# Reading the interface of a minibinder for a DUSAM domain protein

The target was a DUSAM domain-containing protein from Myxococcaceae.

Target sequence: MSKTIDWGPIRALARRVLTEGERLALTRKEKALLKRTAAEVGISASEVGSALTTEEGALSLLQEESRRIRESTRRLMDALHRMYQHKDKGDFDSARQEMRDVLAVEVVPHYRAIAQGQLDAMAGEPQQGEREPGASTRAVLSRRTLLRLRGR

Starting minibinder sequence: MTEEEIIEKDIEKIRELAKKLGLTEKEYEFLKRLYLLATGEKSPSDALKKIIAFMKHRARAKAAV

Every structure and effect on binding described here was computed, so each is a presumably sensible estimate and none is a measurement.

## Polar side chains on helices 2 and 3

Trial 1, R33N/H57N, was predicted to be harmful. In the starting design, binder Arg33 rested against target Thr4, while binder His57 touched target Tyr84 and hydrogen-bonded to Asp88. The variant could not be placed reliably on the target. Asparagine is smaller than either original residue and may have fallen short of these partners. The starting design remained the incumbent, the best design so far and the basis for the next trial.

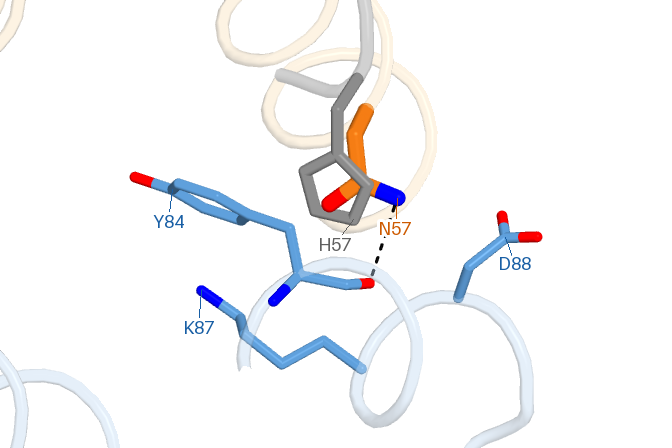
H57N beside target Tyr84, Lys87 and Asp88, with the old side chain in gray, the new one in orange and target residues in blue. Each close-up shows one of several predicted models, with close polar atoms joined by dashes; the text counts only contacts that most of the models share.

In trial 2, E41T/K50M was predicted to be very harmful. Binder Glu41 had lain against target Thr73 and Arg74, and binder Lys50 had touched target Met77 while forming a salt bridge with Asp78. No dependable arrangement of the complex emerged with both charges removed, and either substitution could have been responsible.

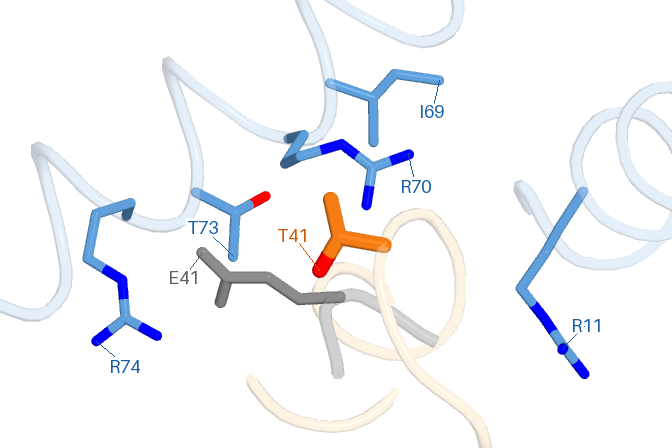
E41T with target Arg11, Arg70, Thr73 and Arg74.

Trial 3 combined R33E/K50I, which was predicted to be very helpful and became the incumbent. Where Arg33 had touched target Thr4, Glu33 hydrogen-bonded to target His110. Binder Ile50 gave up the salt bridge to target Asp78 and only grazed Met77. The binder also shifted, and its Glu41 gained a salt bridge with target Arg11.

A carboxylate can accept a hydrogen bond from histidine and pair with arginine, so these new interactions plausibly outweighed the lost one. The credit could not be divided between the substitutions, and both were carried forward.

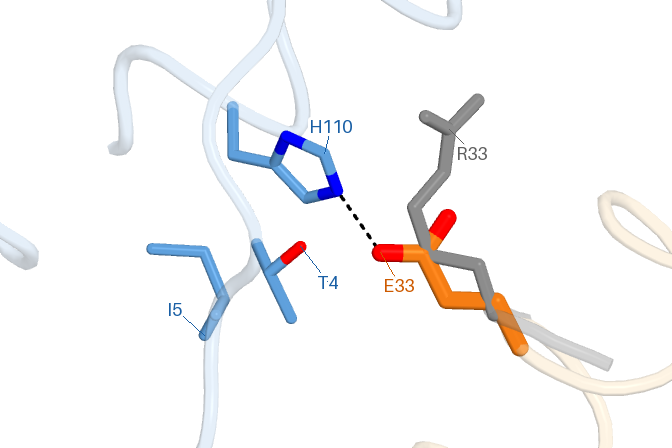
R33E with target Thr4, Ile5 and His110.

## Along helix 2

L34N, in trial 4, was predicted to be severely harmful. Binder Leu34 had nestled against target Met77 and Leu80, and with asparagine there the binder's placement became uncertain. Those target side chains are hydrophobic and offer an amide little to replace its hydrogen bonds with water, which probably made asparagine a poor match.

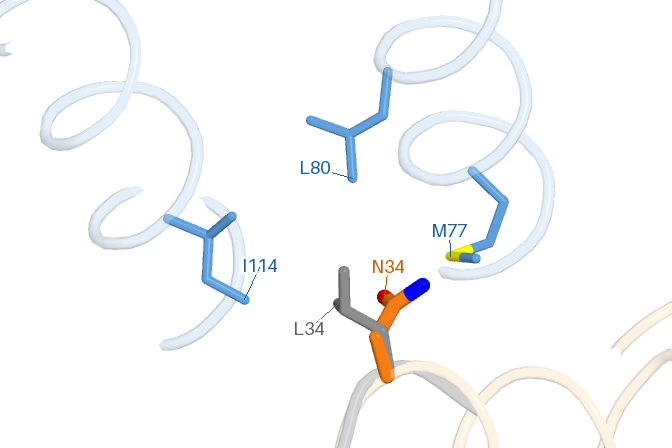
L34N, laid onto the earlier design's pose, with target Met77, Leu80 and Ile114.

Trial 5 introduced G40E, and the prediction was that it would be very harmful. Binder Gly40 had only brushed target Arg11. A glutamate near an arginine might look attractive, but the variant gave no trustworthy complex in which to look for a salt bridge. The position may have lacked room for so large a side chain, or needed glycine's backbone freedom near the end of the helix.

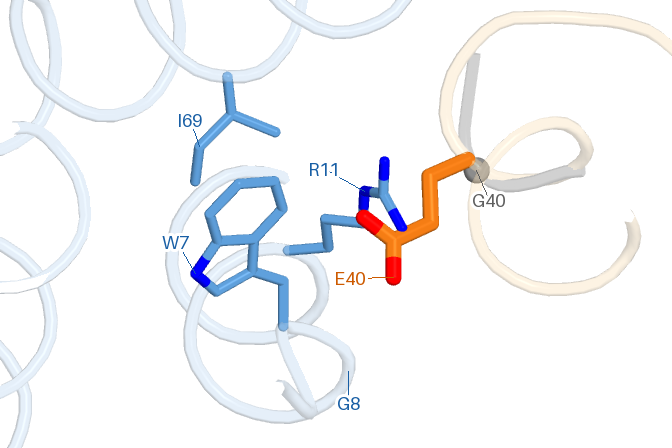
G40E, superimposed on the earlier design's pose, with target Trp7, Gly8, Arg11 and Ile69.

## Binder position 54 and the surrounding face

The F54M/H57L pair of trial 6 was predicted to be harmful. Binder Phe54 had spanned target Met77, Leu80, His81 and Tyr84, whereas Met54 reached only Leu80 and Tyr84. Binder Leu57 touched target Tyr84 and Lys87 but could not reproduce the histidine's hydrogen bond to Asp88. New contacts elsewhere, including binder Leu37 with target Ile5 and binder Ile50 with target His81, apparently did not make up the difference.

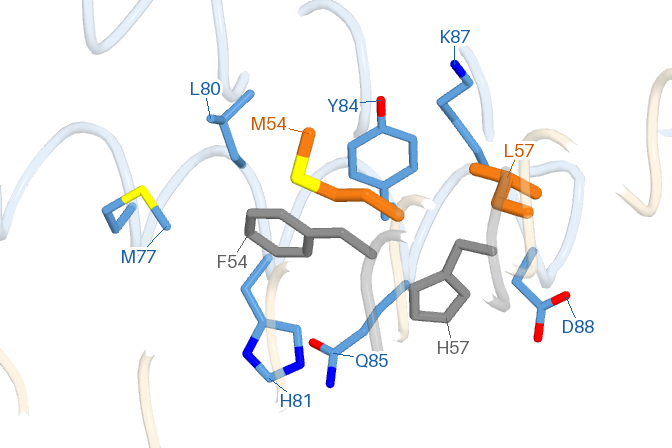
F54M/H57L with target Met77, Leu80, His81, Tyr84, Lys87 and Asp88.

Trial 7, F30L/F54M, came out as harmful in the prediction. The binder moved, and its Leu30 kept the phenylalanine's contact with target Ile114 while adding Gln118. This time binder Met54 retained all the partners of Phe54, and helix 3 gained contacts with target Gln85, Lys87 and Asp88. The contacts alone did not explain the result, though rigid aromatic rings may have filled these surfaces better than their flexible replacements.

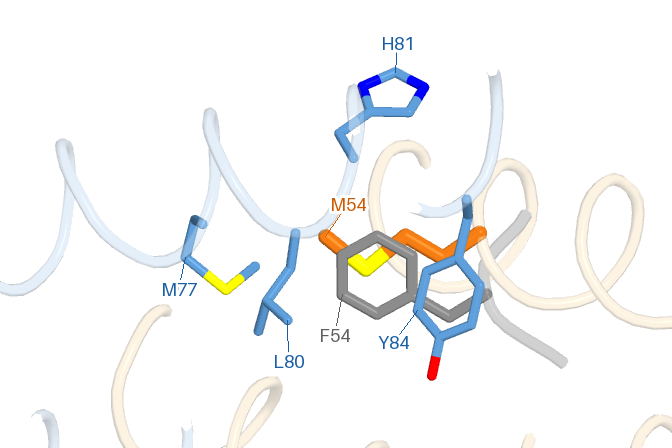
F54M with target Met77, Leu80, His81 and Tyr84.

For trial 8, F30I/F54P was predicted to be highly harmful. Binder Phe30 had covered target Ile114, and binder Phe54 the patch around target Leu80, but the variant had no convincing position on the target. Besides removing both rings, the pair put a proline inside helix 3. Proline cannot donate a backbone hydrogen bond, so it may have distorted the helix itself.

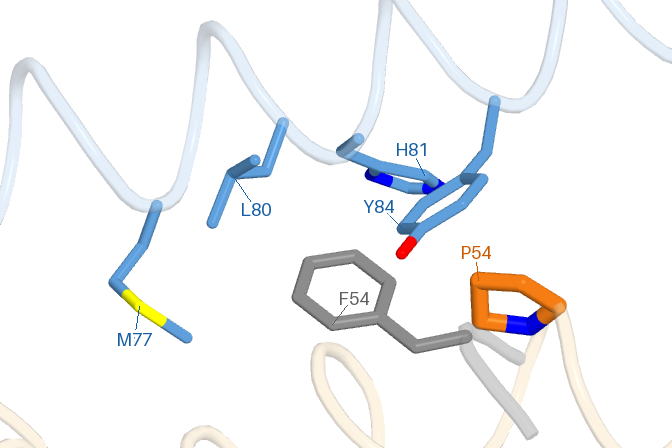
F54P, laid onto the earlier design's pose, with target Met77, Leu80, His81 and Tyr84.

Trial 9 made L37F/F54A, a combination predicted to be very harmful. Binder Leu37 had fitted against target Trp7 and Tyr111, with its backbone hydrogen-bonded to Arg11. The new complex was too uncertain to interpret. Phenylalanine could have crowded the leucine's site, and alanine would have left much of the space occupied by Phe54 empty.

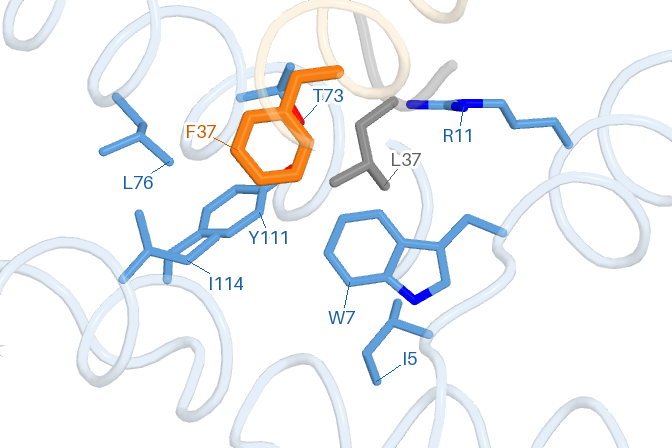
L37F with target Ile5, Trp7, Arg11, Tyr111 and Ile114.

## Helix 2 and the adjoining loop

In trial 10, the prediction for E33N/A38Y was strongly harmful. Binder Asn33 touched target Thr4 in place of the glutamate's hydrogen bond to His110. Binder Tyr38 kept the alanine's contact with target Met77 and added Thr73, but the binder shifted. Despite some gains, including a salt bridge from its Glu41 to target Arg74, its Leu34 lost target Leu80 and its Phe54 lost target Met77 and His81. The bulky tyrosine may have propped the hydrophobic surfaces apart, although its effect was not isolated.

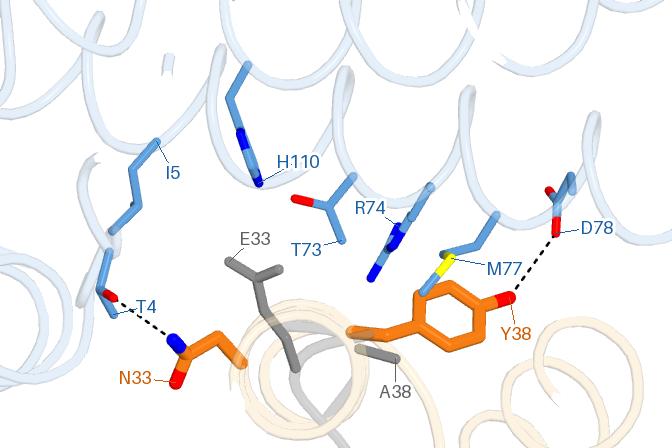
E33N/A38Y with target Thr4, Thr73, Met77 and His110.

Trial 11 tested L36W, which was predicted to be harmful. Binder Leu36 had made only glancing contact with target Arg11. The tryptophan leaned on target Asp6, and binder Leu37 picked up target Ile5 as the binder moved. These gains did not account for the outcome, but an acidic side chain is probably a poor partner for a large hydrophobic ring.

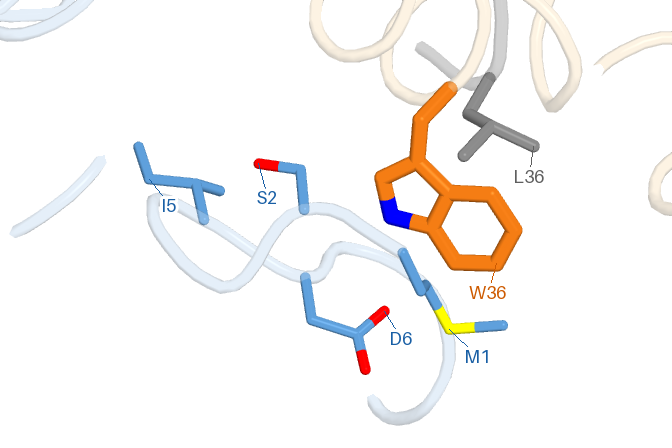
L36W with target Met1, Ser2, Ile5 and Asp6.

K42E/V65Q, in trial 12, was predicted to be helpful, and both substitutions entered the incumbent. Lys42, in the binder's loop, had scarcely reached target Asp78, and Glu42 had no lasting contact with the target. Neither valine nor glutamine engaged it steadily at the binder's C-terminus. Binder Leu37 gained a contact with target Ile5, but the substituted residues' own contacts offered no explanation, so any benefit was probably indirect.

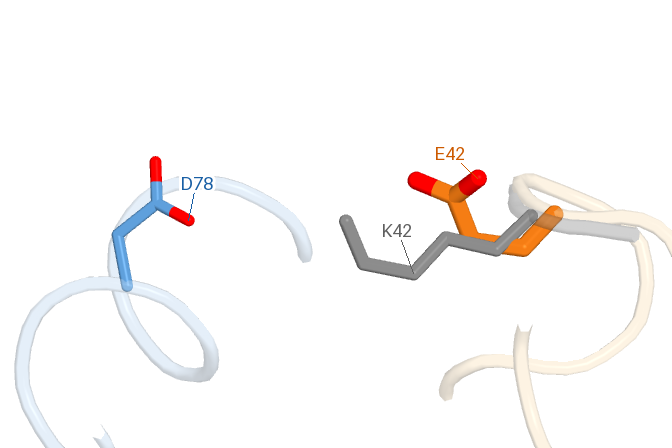
K42E with target Asp78.

Trial 13, L34W, was predicted to be very harmful. Binder Leu34 had touched target Met77 and Leu80, while Trp34 met Leu80 and Ile114. The binder was displaced, and its Phe54 came away from target Met77, Leu80 and His81. Together with L34N, this suggested that position 34 needed a side chain both hydrophobic and modest in size, leaving helix 3 room to settle beside it.

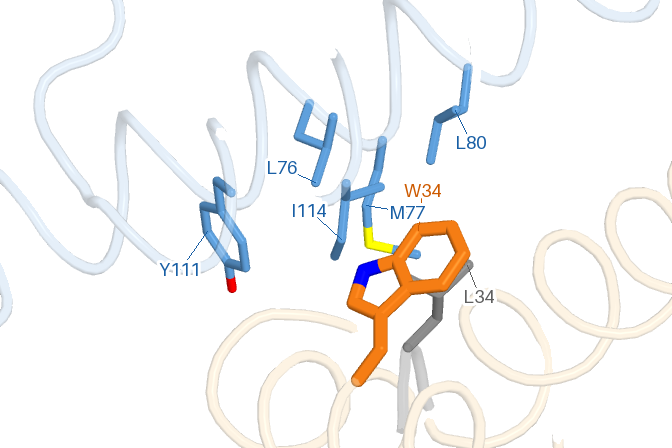
L34W with target Met77, Leu80, Tyr111 and Ile114.

## The C-terminal stretch of helix 3

The K62W substitution of trial 14 was predicted to be harmful. Neither lysine nor tryptophan held a steady contact with the target, so the added hydrophobic surface found no partner. Binder Arg58 also lost its hydrogen bond to target Tyr84, though it was unclear whether that caused the decline.

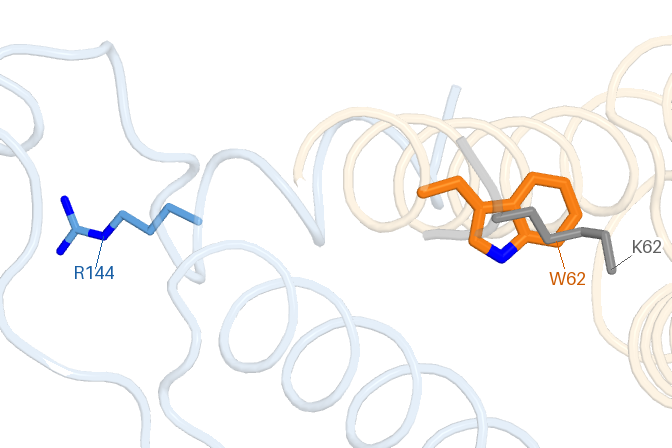
K62W with target Arg144.

Trial 15 tried H57N on its own, and it was predicted to be severely harmful. In the incumbent, His57 lay against target Tyr84, Gln85 and Asp88 and hydrogen-bonded to Asp88. Asn57 kept only Tyr84, and added packing between binder Arg60 and target Asp88 did not compensate. Asparagine can form hydrogen bonds too, so histidine's advantage probably came from its reach and ring surface. That reading also fitted trials 1 and 6.

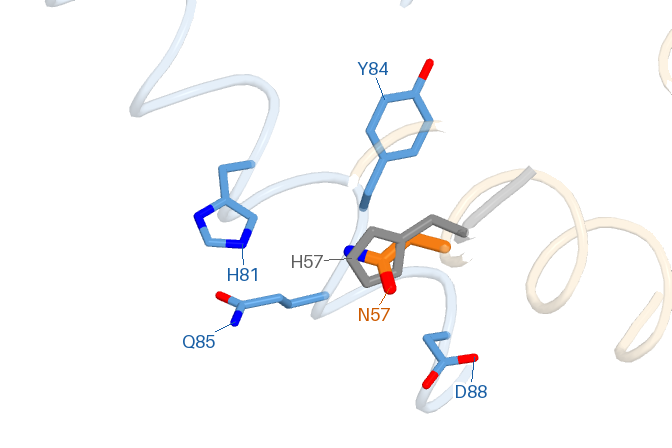
H57N with target His81, Tyr84, Gln85 and Asp88.

## Around target Arg11 and Tyr84

In trial 16, E27W/E41N was predicted to be very harmful. Binder Asn41 stayed against target Arg70 and Thr73 but lost the glutamate's salt bridge with Arg11. Binder Glu27 had had no regular partner, whereas Trp27 reached target Tyr84. The binder shifted, its Arg58 left that tyrosine, and its Leu37 left target Ile5. Either the missing charge or the intruding ring could have unsettled the interface.

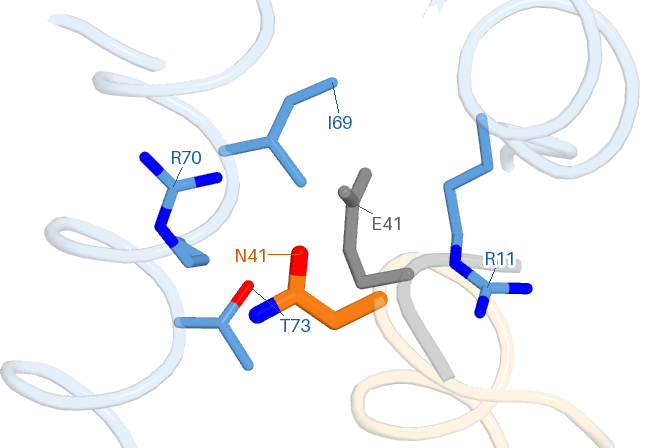
E41N, with the old binder laid onto the new pose, near target Arg11, Ile69, Arg70 and Thr73.

Trial 17 paired F54L/K62D, with a prediction of highly harmful. Binder Leu54 kept target Leu80, His81 and Tyr84 but lost the phenylalanine's contact with Met77. Binder Asp62 just skimmed target Leu147, where the lysine had had no steady partner. Leucine may have been too small for the patch, although the charge reversal at position 62 could also have contributed.

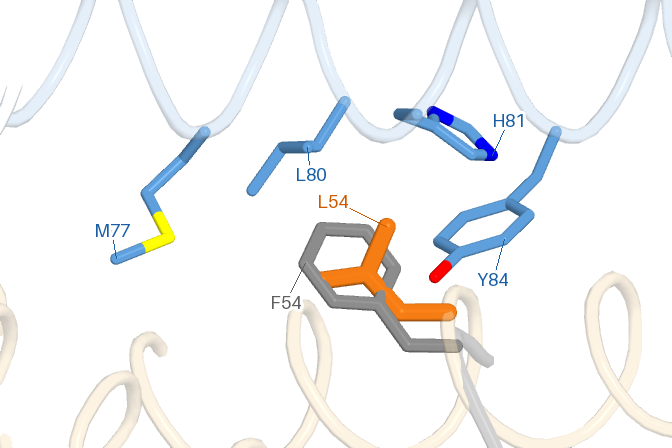
F54L with target Met77, Leu80, His81 and Tyr84.

L37Q/K62Y, in trial 18, was predicted to be strongly harmful. Binder Leu37 had been tucked against target Ile5, Trp7 and Tyr111, with a backbone hydrogen bond to Arg11. Gln37 instead hydrogen-bonded to target Tyr111 and the backbone of Ile5. Such bonds largely replace ones already made with water, so they may have been poor compensation for hydrophobic packing. Binder Tyr62 found no stable contact, and binder Arg58 came close to target Lys87, a potentially repulsive meeting of positive charges.

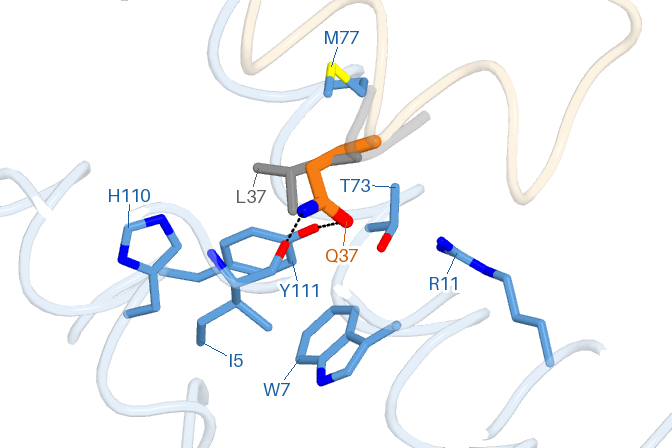
L37Q with target Ile5, Trp7, Arg11 and Tyr111.

Trial 19 made R58L, which was predicted to be helpful and was kept. Binder Arg58 had both touched and hydrogen-bonded to target Tyr84, and Leu58 retained only the packing. Nearby, binder Arg60 settled against target Asp88 and binder Ala61 against target Lys87, while binder Leu37 lost target Ile5. The hydrogen bond thus appeared dispensable. Leucine may have suited the tyrosine's ring while removing a positive charge near target Lys87.

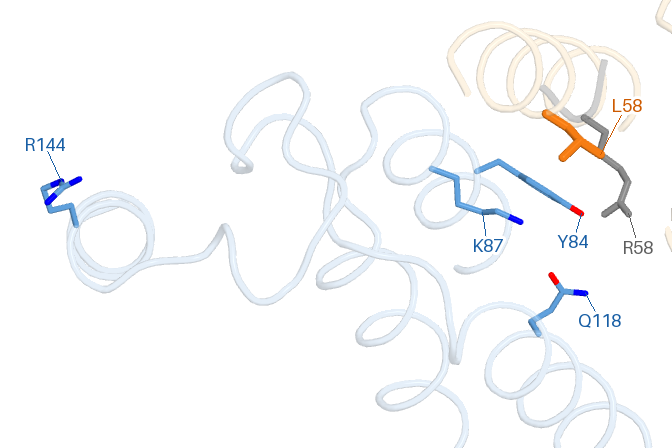
R58L with target Tyr84, Lys87, Gln118 and Arg144.

## The whole interface

The best design of the series carried R33E/K42E/K50I/R58L/V65Q. It was predicted to be far better than the start, and its interface was modelled with confidence.

Its sequence: MTEEEIIEKDIEKIRELAKKLGLTEKEYEFLKELYLLATGEESPSDALKIIIAFMKHLARAKAAQ

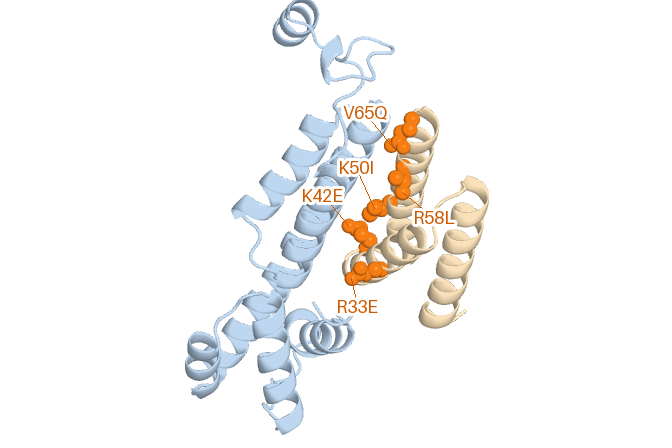
The final complex, with the target in pale blue, the binder in pale orange and the side chains that differ from the start as orange spheres.

The predictions favored a closely fitted hydrophobic center. Binder Leu34, Ala38 and Phe54 covered the patch around target Met77 and Leu80, with binder Phe30 on target Ile114 and binder Leu37 on target Tyr111. The clearest case was the medium-sized hydrophobic side chain at position 34. The apparent preferences for aromatic rings at 30 and 54, leucine at 37 and a small residue at 38 rested on paired substitutions.

Around that center, the favored designs had matched polar partners: binder Glu33 with target His110, binder Glu41 with target Arg11, and binder His57 and Arg60 with target Asp88. Of these, only His57 was tested alone. At binder position 58, leucine was preferred over arginine against target Tyr84.

The changes to avoid, by these predictions, were polar residues in the hydrophobic center, tryptophan at binder positions 34, 36 or 62, glutamate in place of Gly40 and asparagine in place of His57. Proline within helix 3 was probably another. Against this target, a larger side chain that gained a contact but pulled its neighbors off theirs was predicted to be a poor trade.